The target was a dienelactone hydrolase domain-containing protein from an unclassified Roseivirga: MSESTNVEYLVSLPKGYQTDGNGSAMILFLHGGDGSNTKHHPKKYAAEAGIEMDFMVVAPKCASGCNWSSFNFDALLTEVTDQFNVDKERIYVTGYSYGGYGTWSAISRHPQWFAAAVPIAGGGNTDVVCNAKNVAVWAFHGDKDSVTSYTQSKRLIEKLQTCEAKAKLETFEGADHWIWPAIYKDQRLYDWLSKQTNTQSH

The starting binder was a 117-residue nanobody (VHH): QVQLAESGGGLVQPGGSLRLSCSASGGTSKVLIYGWYRQAPGKQRELVASINTWGSGYTNYADSVKGRFTISRDNVEKRVYLEMNNLKPEDTAVYYCNALRGLRDYWGQGTQVTVSS

Predicted structure:
């Protein structure tokens, strides 16, 4: 019996979505402290850059008072994968700022769901991050970030590397906090995601 | 605020070449992406090419211009270029320089490119 979620979320289907065919790759998108699951949506930025992404995007809303670190991702992902034709080997998570913290929390608490993660300008808990050693990680951070210290991403990636994870940190030299539009407008992000598959057993 | 000014547009015969230039000023050290967009009459503005200022300076191109157009940047002179070769009537449009700084896009006033025999 699957648990029902009481969380509001948006679903964006790719043009090639098939109800009865091959499952779609999926991005779980976690917004920042502004509380908006639409303002910085990756599909919006991809379209602005002329990129046609071939991903289902699920964007839960975590409004004021919500905490990504306690968010019930299991219930959400179970509901979504029951309702839509999702390729469970190609589920990814990304988020910016507070959603970057959410991204680190999601893969540390629920690594079995995710093939890859893209935490942007975020942070997390190095004590538990090796739980995500089998999740491919491409983290992004400005080294002059005045809101979330660059050392947050640096120490998490360094910890993952001690547990032999596939993890890398892309540094935006001289950049402050607000780097996520540039990342979601970059075709290389979506090319990299599409190559990641989840080899973890249920 | 970032200020952008385009130049180099004009009339050219099919198969010809043009080089567009965009001068940038006003806080350009924090620009993350420079781009060229175009808008033909009755159509929406579309990306032509972009160049990242971070990492290795990755470039991206619309499928319709790949192999014919090249974007480049001169950080010393604060200029962004679009080399357009083998031009086709379908390339006729107003071309706009774009800069993304933080969360905000900045736009030039545009330069007309007309490809006609």
């Amino acid at each position: 019996m699957s648990e029902s979620t009481n969380v509001e979320y948006l679903v964006s289907l790719p043009k090639g979505y098939q109800t009865d065919g091959n499952g779609s790759a999926m991005i779980l998108f976690l917004h920042g402290g502004d509380g908006s699951n639409t303002k910085h949506h990756p599909k919006k930025y991809a379209a602005e850059a002329g990129i046609e992404m071939d991903f289902m995007v699920v964007a839960p809303k975590c409004a004021s008072g919500c905490n990504w670190s306690s968010f019930n991702f299991d219930a959400l992902l179970t509901e979504v994968t029951d309702q839509f034709n999702v390729d469970k080997e190609r589920i990814y998570v990304t988020g910016y700022s507070y959603g970057g913290y959410g991204t680190w929390s999601a893969i540390s608490r629920h690594p079995q769901w995710f093939a890859a993660a893209v935490p942007i300008a975020g942070g997390g808990n190095t004590d538990v991050v090796c739980n995500a050693k089998n999740v491919a990680v491409w983290a992004f951070h400005g080294d002059k970030d005045s809101v979330t210290s660059y050392t947050q991403s640096k120490r998490l990636i360094e910890k993952l590397q001690t547990c032999e994870a596939k993890a890398k940190l892309e540094t935006f030299e001289g950049a402050d906090h607000w780097i996520w539009p540039a990342i979601y407008k970059d075709q290389r992000l979506y090319d990299w995601l599409s190559k990641q598959t989840n080899t973890q057993s249920h | 605020q970032v200020q952008l000014a385009e130049s180099g547009g004009g009339l050219v015969q099919p198969g010809g070449s043009l080089r567009l230039s965009c001068s940038a000023s006003g806080g350009t050290s924090k620009v993350l992406i420079y781009g060229w967009y175009r808008q033909a009459p009755g159509k929406q503005r579309e990306l032509v090419a972009s160049i990242n200022t971070w990492g290795s300076g990755y470039t991206n191109y619309a499928d319709s211009v790949k192999g014919r157009f090249t974007i480049s940047r001169d950080n010393v002179e604060k200029r962004v270029y679009l080399e357009m070769n083998n031009l086709k009537p379908e390339d006729t449009a107003v071309y706009y320089c774009n800069a993304l700084r933080g969360l905000r896009d900045y736009w030039g006033q545009g330069t007309q490119v007309t490809v006609s025999s």

The site combined strand residues such as F140, E170 and F172, loop residues such as H40, W178 and D186, and helical residues including P181, A182, K185 and R188. All three of the binder's CDR loops reached it, while framework residues Y37 and L47 met target E48 and A49. Numbering runs sequentially along each chain, not by an antibody scheme.

All structures here were modeled, so every effect on binding is a prediction rather than a measurement. Each round mutated the incumbent, the best design up to that point.

## Round 1: L32F

Binder L32, in CDR1, rested against target F172, I179 and A182. With L32F, binding was expected to increase relative to the starting design. The phenylalanine kept those neighbors and also reached A175, probably because its broad ring covered more of this nonpolar patch. L32F was carried forward.

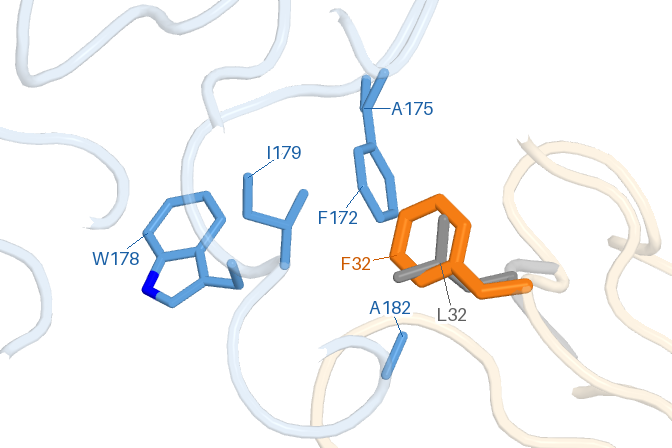
L32F near target F172, A175, I179 and A182, with the old side chain in gray, the new one in orange and target residues in blue. These views use one predicted model apiece and draw its polar contacts as dashes; some don't hold up in repeat predictions, and the text doesn't count them.

## Round 2: N52V+W54K

In CDR2, binder N52 hydrogen-bonded to target D186, and W54 lay against F140, E170, F172 and D186. The predicted consequence of N52V+W54K was greatly weakened binding. The variant could not be placed reliably. Valine's side chain cannot hydrogen-bond and lysine lacks a flat aromatic face, so either loss could have been responsible.

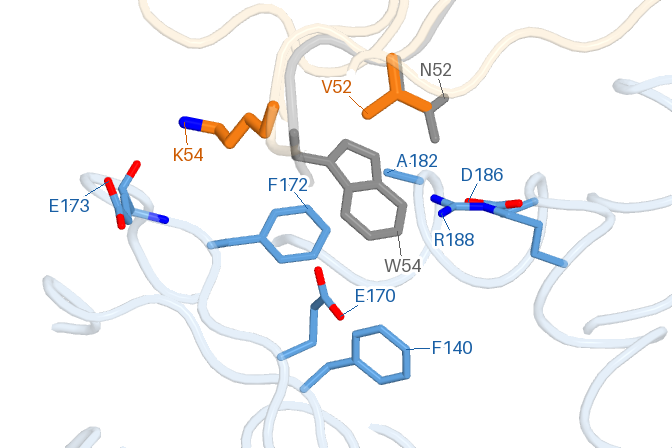
N52V+W54K laid onto the incumbent's pose, near target F140, E170, F172 and D186.

## Round 3: F32I+L103Y

Binder F32 covered the patch around target F172, while L103 in CDR3 nestled among H40, W178, W180 and P181. For F32I+L103Y, the computed call was much weaker binding than the incumbent's. No dependable complex emerged. The pair removed one ring and added another, and their effects could not be separated.

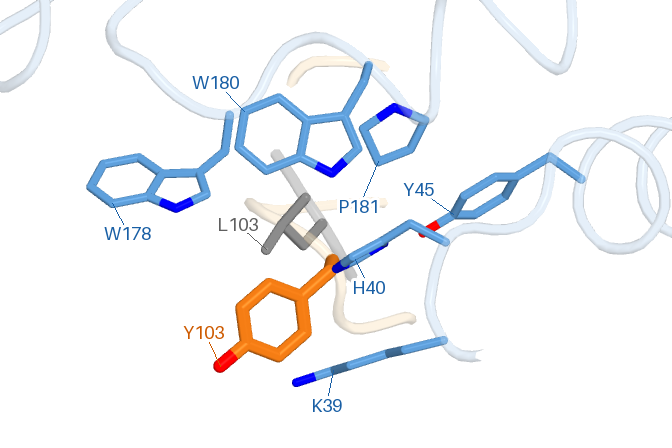
L103Y beside target H40, W178, W180 and P181.

## Round 4: L100V

Binder L100, in CDR3, leaned on target P181 and A182. Once it became valine, binding was expected to fall sharply, and the binding mode became uncertain. Valine is also nonpolar, but it is shorter and branches next to the backbone, so it may have failed to reach the helix.

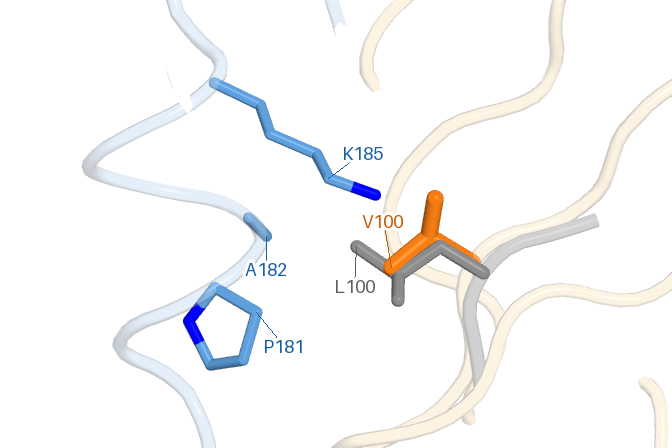
L100V beside target P181, A182 and K185.

## Round 5: W54T+G102N

Binder W54 spanned the target's strand residues, and G102 in CDR3 only grazed W178 and P181. The modeled result of W54T+G102N was a large loss of binding. No well-defined arrangement was found. Threonine may have left the strand surface uncovered, or asparagine may have crowded CDR3.

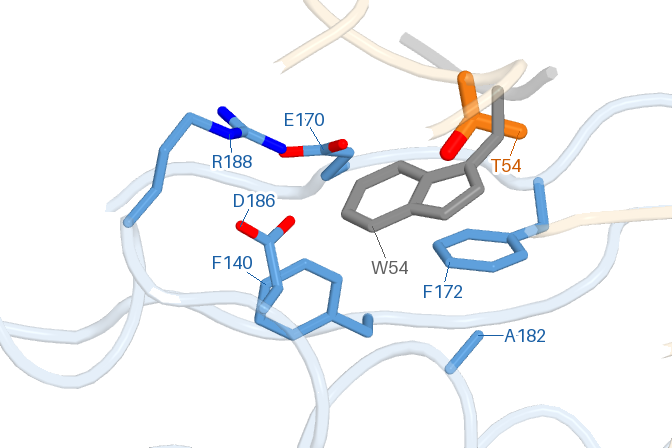
W54T near target F140, E170, F172 and D186.

## Round 6: G102V

This mutation changed binder G102 alone, at its glancing contact with target W178 and P181. G102V was predicted to bind far more weakly than the incumbent. The model offered no trustworthy placement. Glycine needs little room and permits backbone angles that other residues resist, and either property could have mattered despite its sparse contacts.

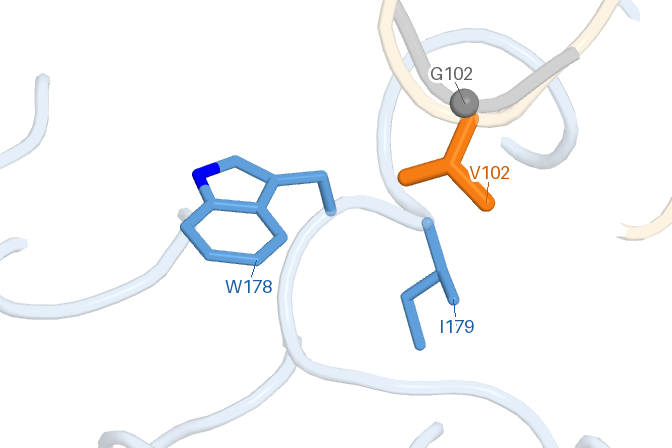
G102V laid onto the incumbent's pose, beside target W178 and I179.

## Round 7: N52T+L100F

Binder N52 bonded to target D186, and L100 sat on P181 and A182. With N52T+L100F, binding was expected to decrease greatly, and the complex lost its definition. Threonine's hydroxyl may have fallen short of D186, or phenylalanine may have fitted the helix poorly.

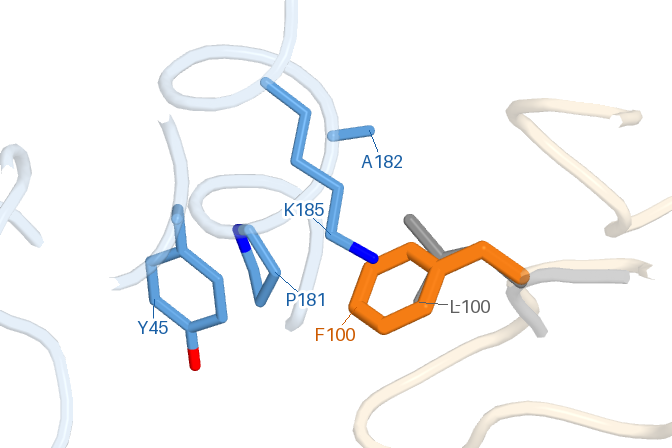
L100F near target Y45, P181, A182 and K185.

## Round 8: Y58K+L103F

Binder Y58, in CDR2, lay along target R188, and L103 occupied the aromatic cluster around W178. The predicted effect of Y58K+L103F was severely weakened binding. The variant's position was left in doubt. Lysine could have repelled R188, while phenylalanine, like tyrosine earlier, may have been too bulky at 103.

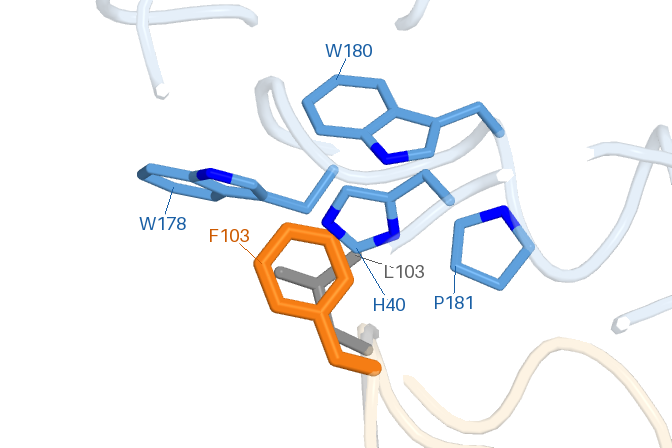
L103F beside target H40, W178, W180 and P181.

## Round 9: F32M+G102A

Binder F32 touched target F172, A175, I179 and A182, and G102 skimmed W178 and P181. The computed verdict on F32M+G102A was much poorer binding, with no settled orientation. Even a methyl group at 102 might have been too much, although exchanging a rigid ring for flexible methionine could also explain the result.

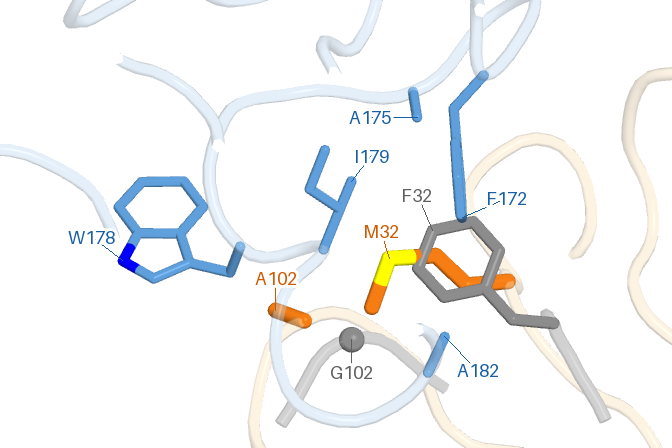
F32M+G102A near target F172, A175, W178, I179 and A182.

## Round 10: W54M+D105Q

Binder W54 covered target F140 and F172. D105, in CDR3, formed a salt bridge with K185 but also lay near the like charge of E48. With W54M+D105Q, binding was expected to drop steeply, and no credible complex formed. Glutamine gave up the attraction along with the repulsion, while methionine offered less surface than tryptophan. Either could have been costly.

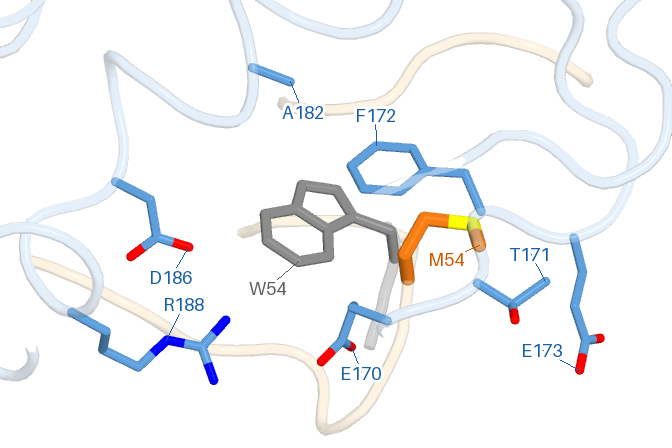
W54M laid onto the incumbent's pose, near target E170, F172, D186 and R188.

## Round 11: Y58S+L103I

Binder Y58 rested on target R188, and L103 met H40, W178, W180 and P181. The predicted consequence of Y58S+L103I was greatly strengthened binding.

S58 stayed against R188 and added a hydrogen bond to D186, while I103 kept leucine's partners. Binder N52 settled against D186, and W54 gained contact with W138 and a hydrogen bond to the A182 backbone. Meanwhile F32 left I179 and A182, and Y37 lost its bond to the E48 backbone. This pattern suggested a small shift that seated CDR2 more closely, though neither mutation could be credited alone. Both were carried forward.

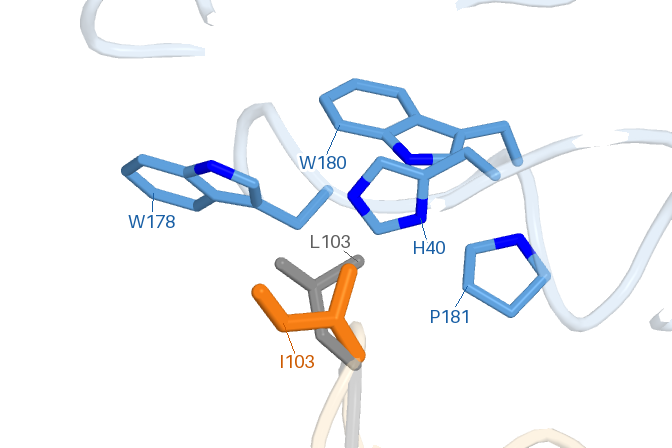
L103I beside target H40, W178, W180 and P181.

## Round 12: S56Q

In the new incumbent, binder S56 in CDR2 hydrogen-bonded to target R188. S56Q was predicted to leave binding about level. Glutamine only brushed R188, but binder S58 picked up a hydrogen bond to that arginine, which may have compensated. The incumbent was retained.

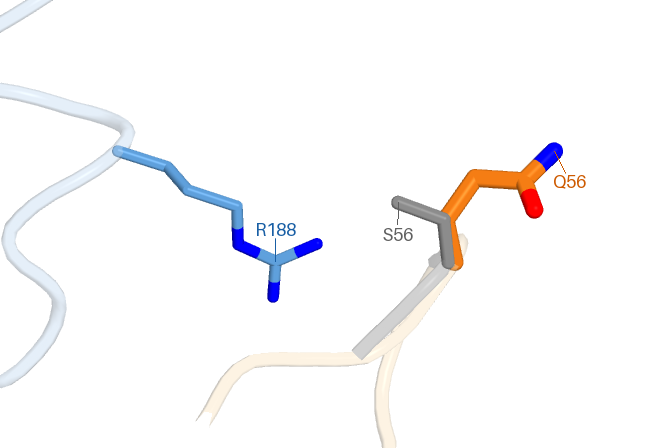
S56Q beside target R188.

## Round 13: F32I

Binder F32 now contacted target F172 and A175. With F32I alone, binding was expected to decrease greatly, and the placement became unreliable. Its isomer leucine had been tolerated in the starting design, so shape probably mattered more than hydrophobicity. Branching next to the backbone may have shortened its reach or disturbed CDR1.

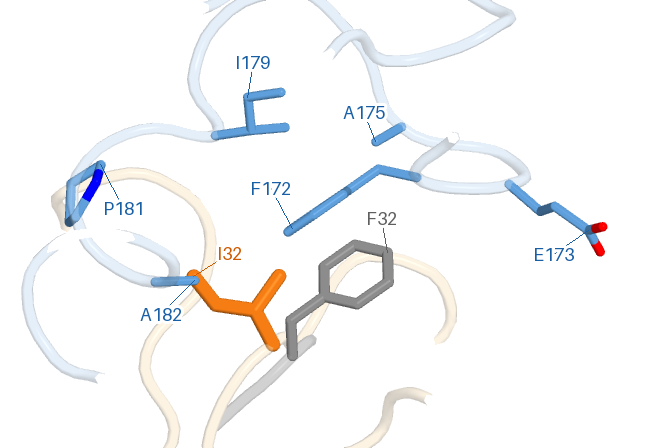
F32I laid onto the incumbent's pose, near target F172, A175, I179 and A182.

## Round 14: S56F+S58D

Binder S56 bonded to target R188, while S58 bonded to D186 and touched R188. The modeled effect of S56F+S58D was a large weakening of binding. No clear binding mode remained. Phenylalanine removed a hydrogen-bonding group, and aspartate, though complementary to R188, may have been repelled by D186.

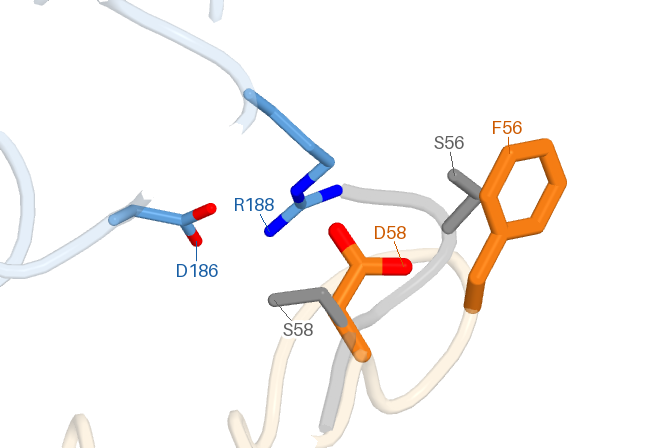
S56F+S58D laid onto the incumbent's pose, beside target D186 and R188.

## Round 15: F32T+D105E

Binder F32 lay on target F172 and A175, and D105 by now made only marginal contact with K185. For F32T+D105E, the computed call was far weaker binding than the incumbent's.

T32 touched F172 and A182 but not A175. E105 formed a salt bridge with K185 while approaching the negative E48, and L100 gained contact with A182. However, N52 no longer pressed against D186, and W54 lost both W138 and its bond to the A182 backbone. The looser seating of CDR2 may have outweighed the salt bridge.

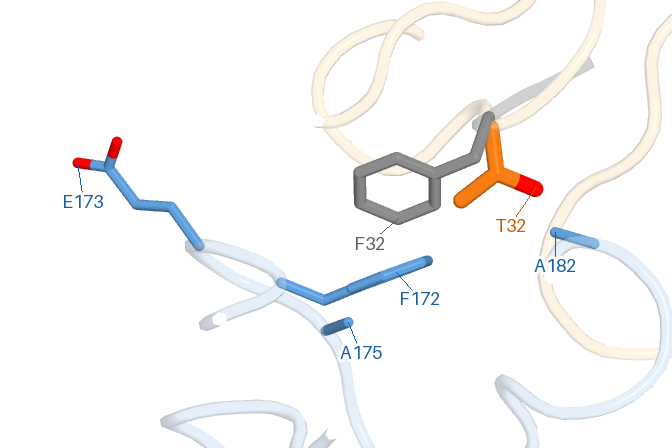
F32T near target F172, E173, A175 and A182.

## Round 16: N52F+L100F

Binder N52 both touched and hydrogen-bonded to target D186, and L100 lay against P181 and K185. With N52F+L100F, binding was expected to decline sharply, and the model could not settle on a complex. One ring replaced a polar partner of D186 and the other added bulk against the helix, so the cause remained ambiguous.

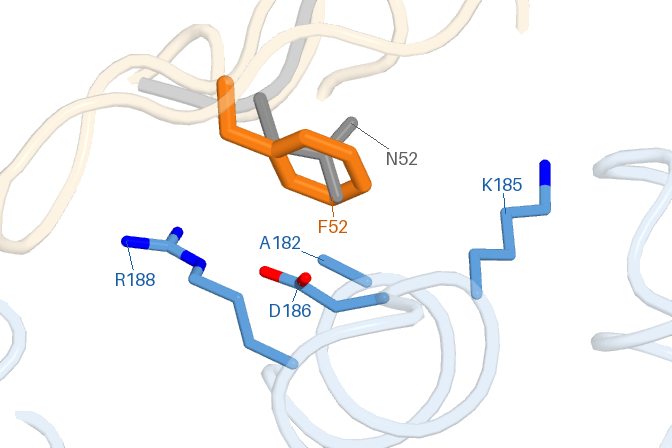
N52F near target A182, K185, D186 and R188.

## Round 17: K30G+S58Y

Binder K30, in CDR1, lightly touched target G174, while S58 bonded to D186 and lay against R188. The predicted consequence of K30G+S58Y was strengthened binding.

G30 made no lasting contact with the target, and the restored Y58 lay across Q187 and R188. The bond from position 58 to D186 disappeared, as did the S56 bond to R188 and the close packing of N52 on D186. Broader coverage by tyrosine or a freer CDR1 might have compensated, but the contacts did not decide between them. Both mutations were kept.

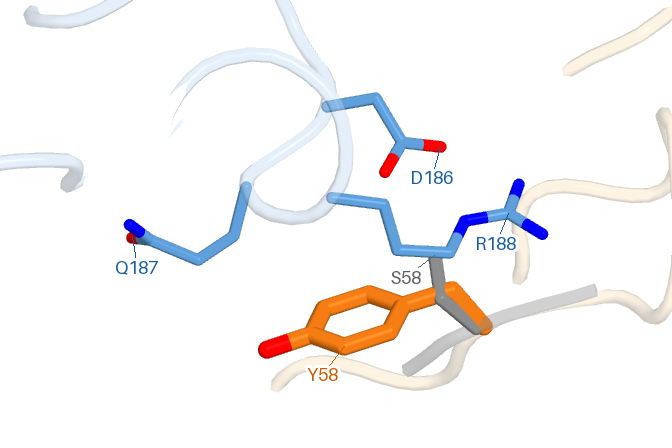
S58Y beside target D186, Q187 and R188.

## What the predictions favor

The round 17 design was the best overall, with a confidently modeled interface and far stronger predicted binding than the start. Because position 58 had reverted to tyrosine, its net changes were K30G+L32F+L103I: QVQLAESGGGLVQPGGSLRLSCSASGGTSGVFIYGWYRQAPGKQRELVASINTWGSGYTNYADSVKGRFTISRDNVEKRVYLEMNNLKPEDTAVYYCNALRGIRDYWGQGTQVTVSS

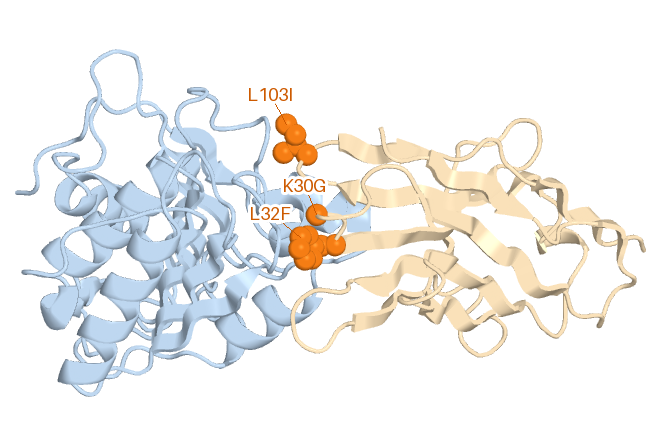
The final complex, with the target in pale blue, the binder in pale orange and side chains that differ from the start as orange spheres.

The predictions favored an aromatic ring at binder position 32, against target F172 and A175, and medium aliphatic side chains along the helix and its neighboring loops. Binder I33 met A182 and K185, L100 met P181, A182 and K185, and I103 met H40, W178 and P181. Glycine was preferred at 102.

In CDR2, they favored tryptophan at 54, covering target W138, F140, E170 and F172 and hydrogen-bonding to D186 and the A182 backbone. Binder N52 supplied another polar partner for D186, and the backbones of W54 and G57 bonded to R188. Position 58 accepted tyrosine or serine, and 56 accepted serine or glutamine. At the edge, framework L47 and N60 held target A49.

The clearest changes to avoid were the β-branched replacements F32I, L100V and G102V, each predicted to be very damaging alone. Replacing N52, W54 or D105, placing a ring at 100 or 103, or putting a charge at 58 also accompanied large predicted losses, but only in paired mutations, so those warnings were less certain.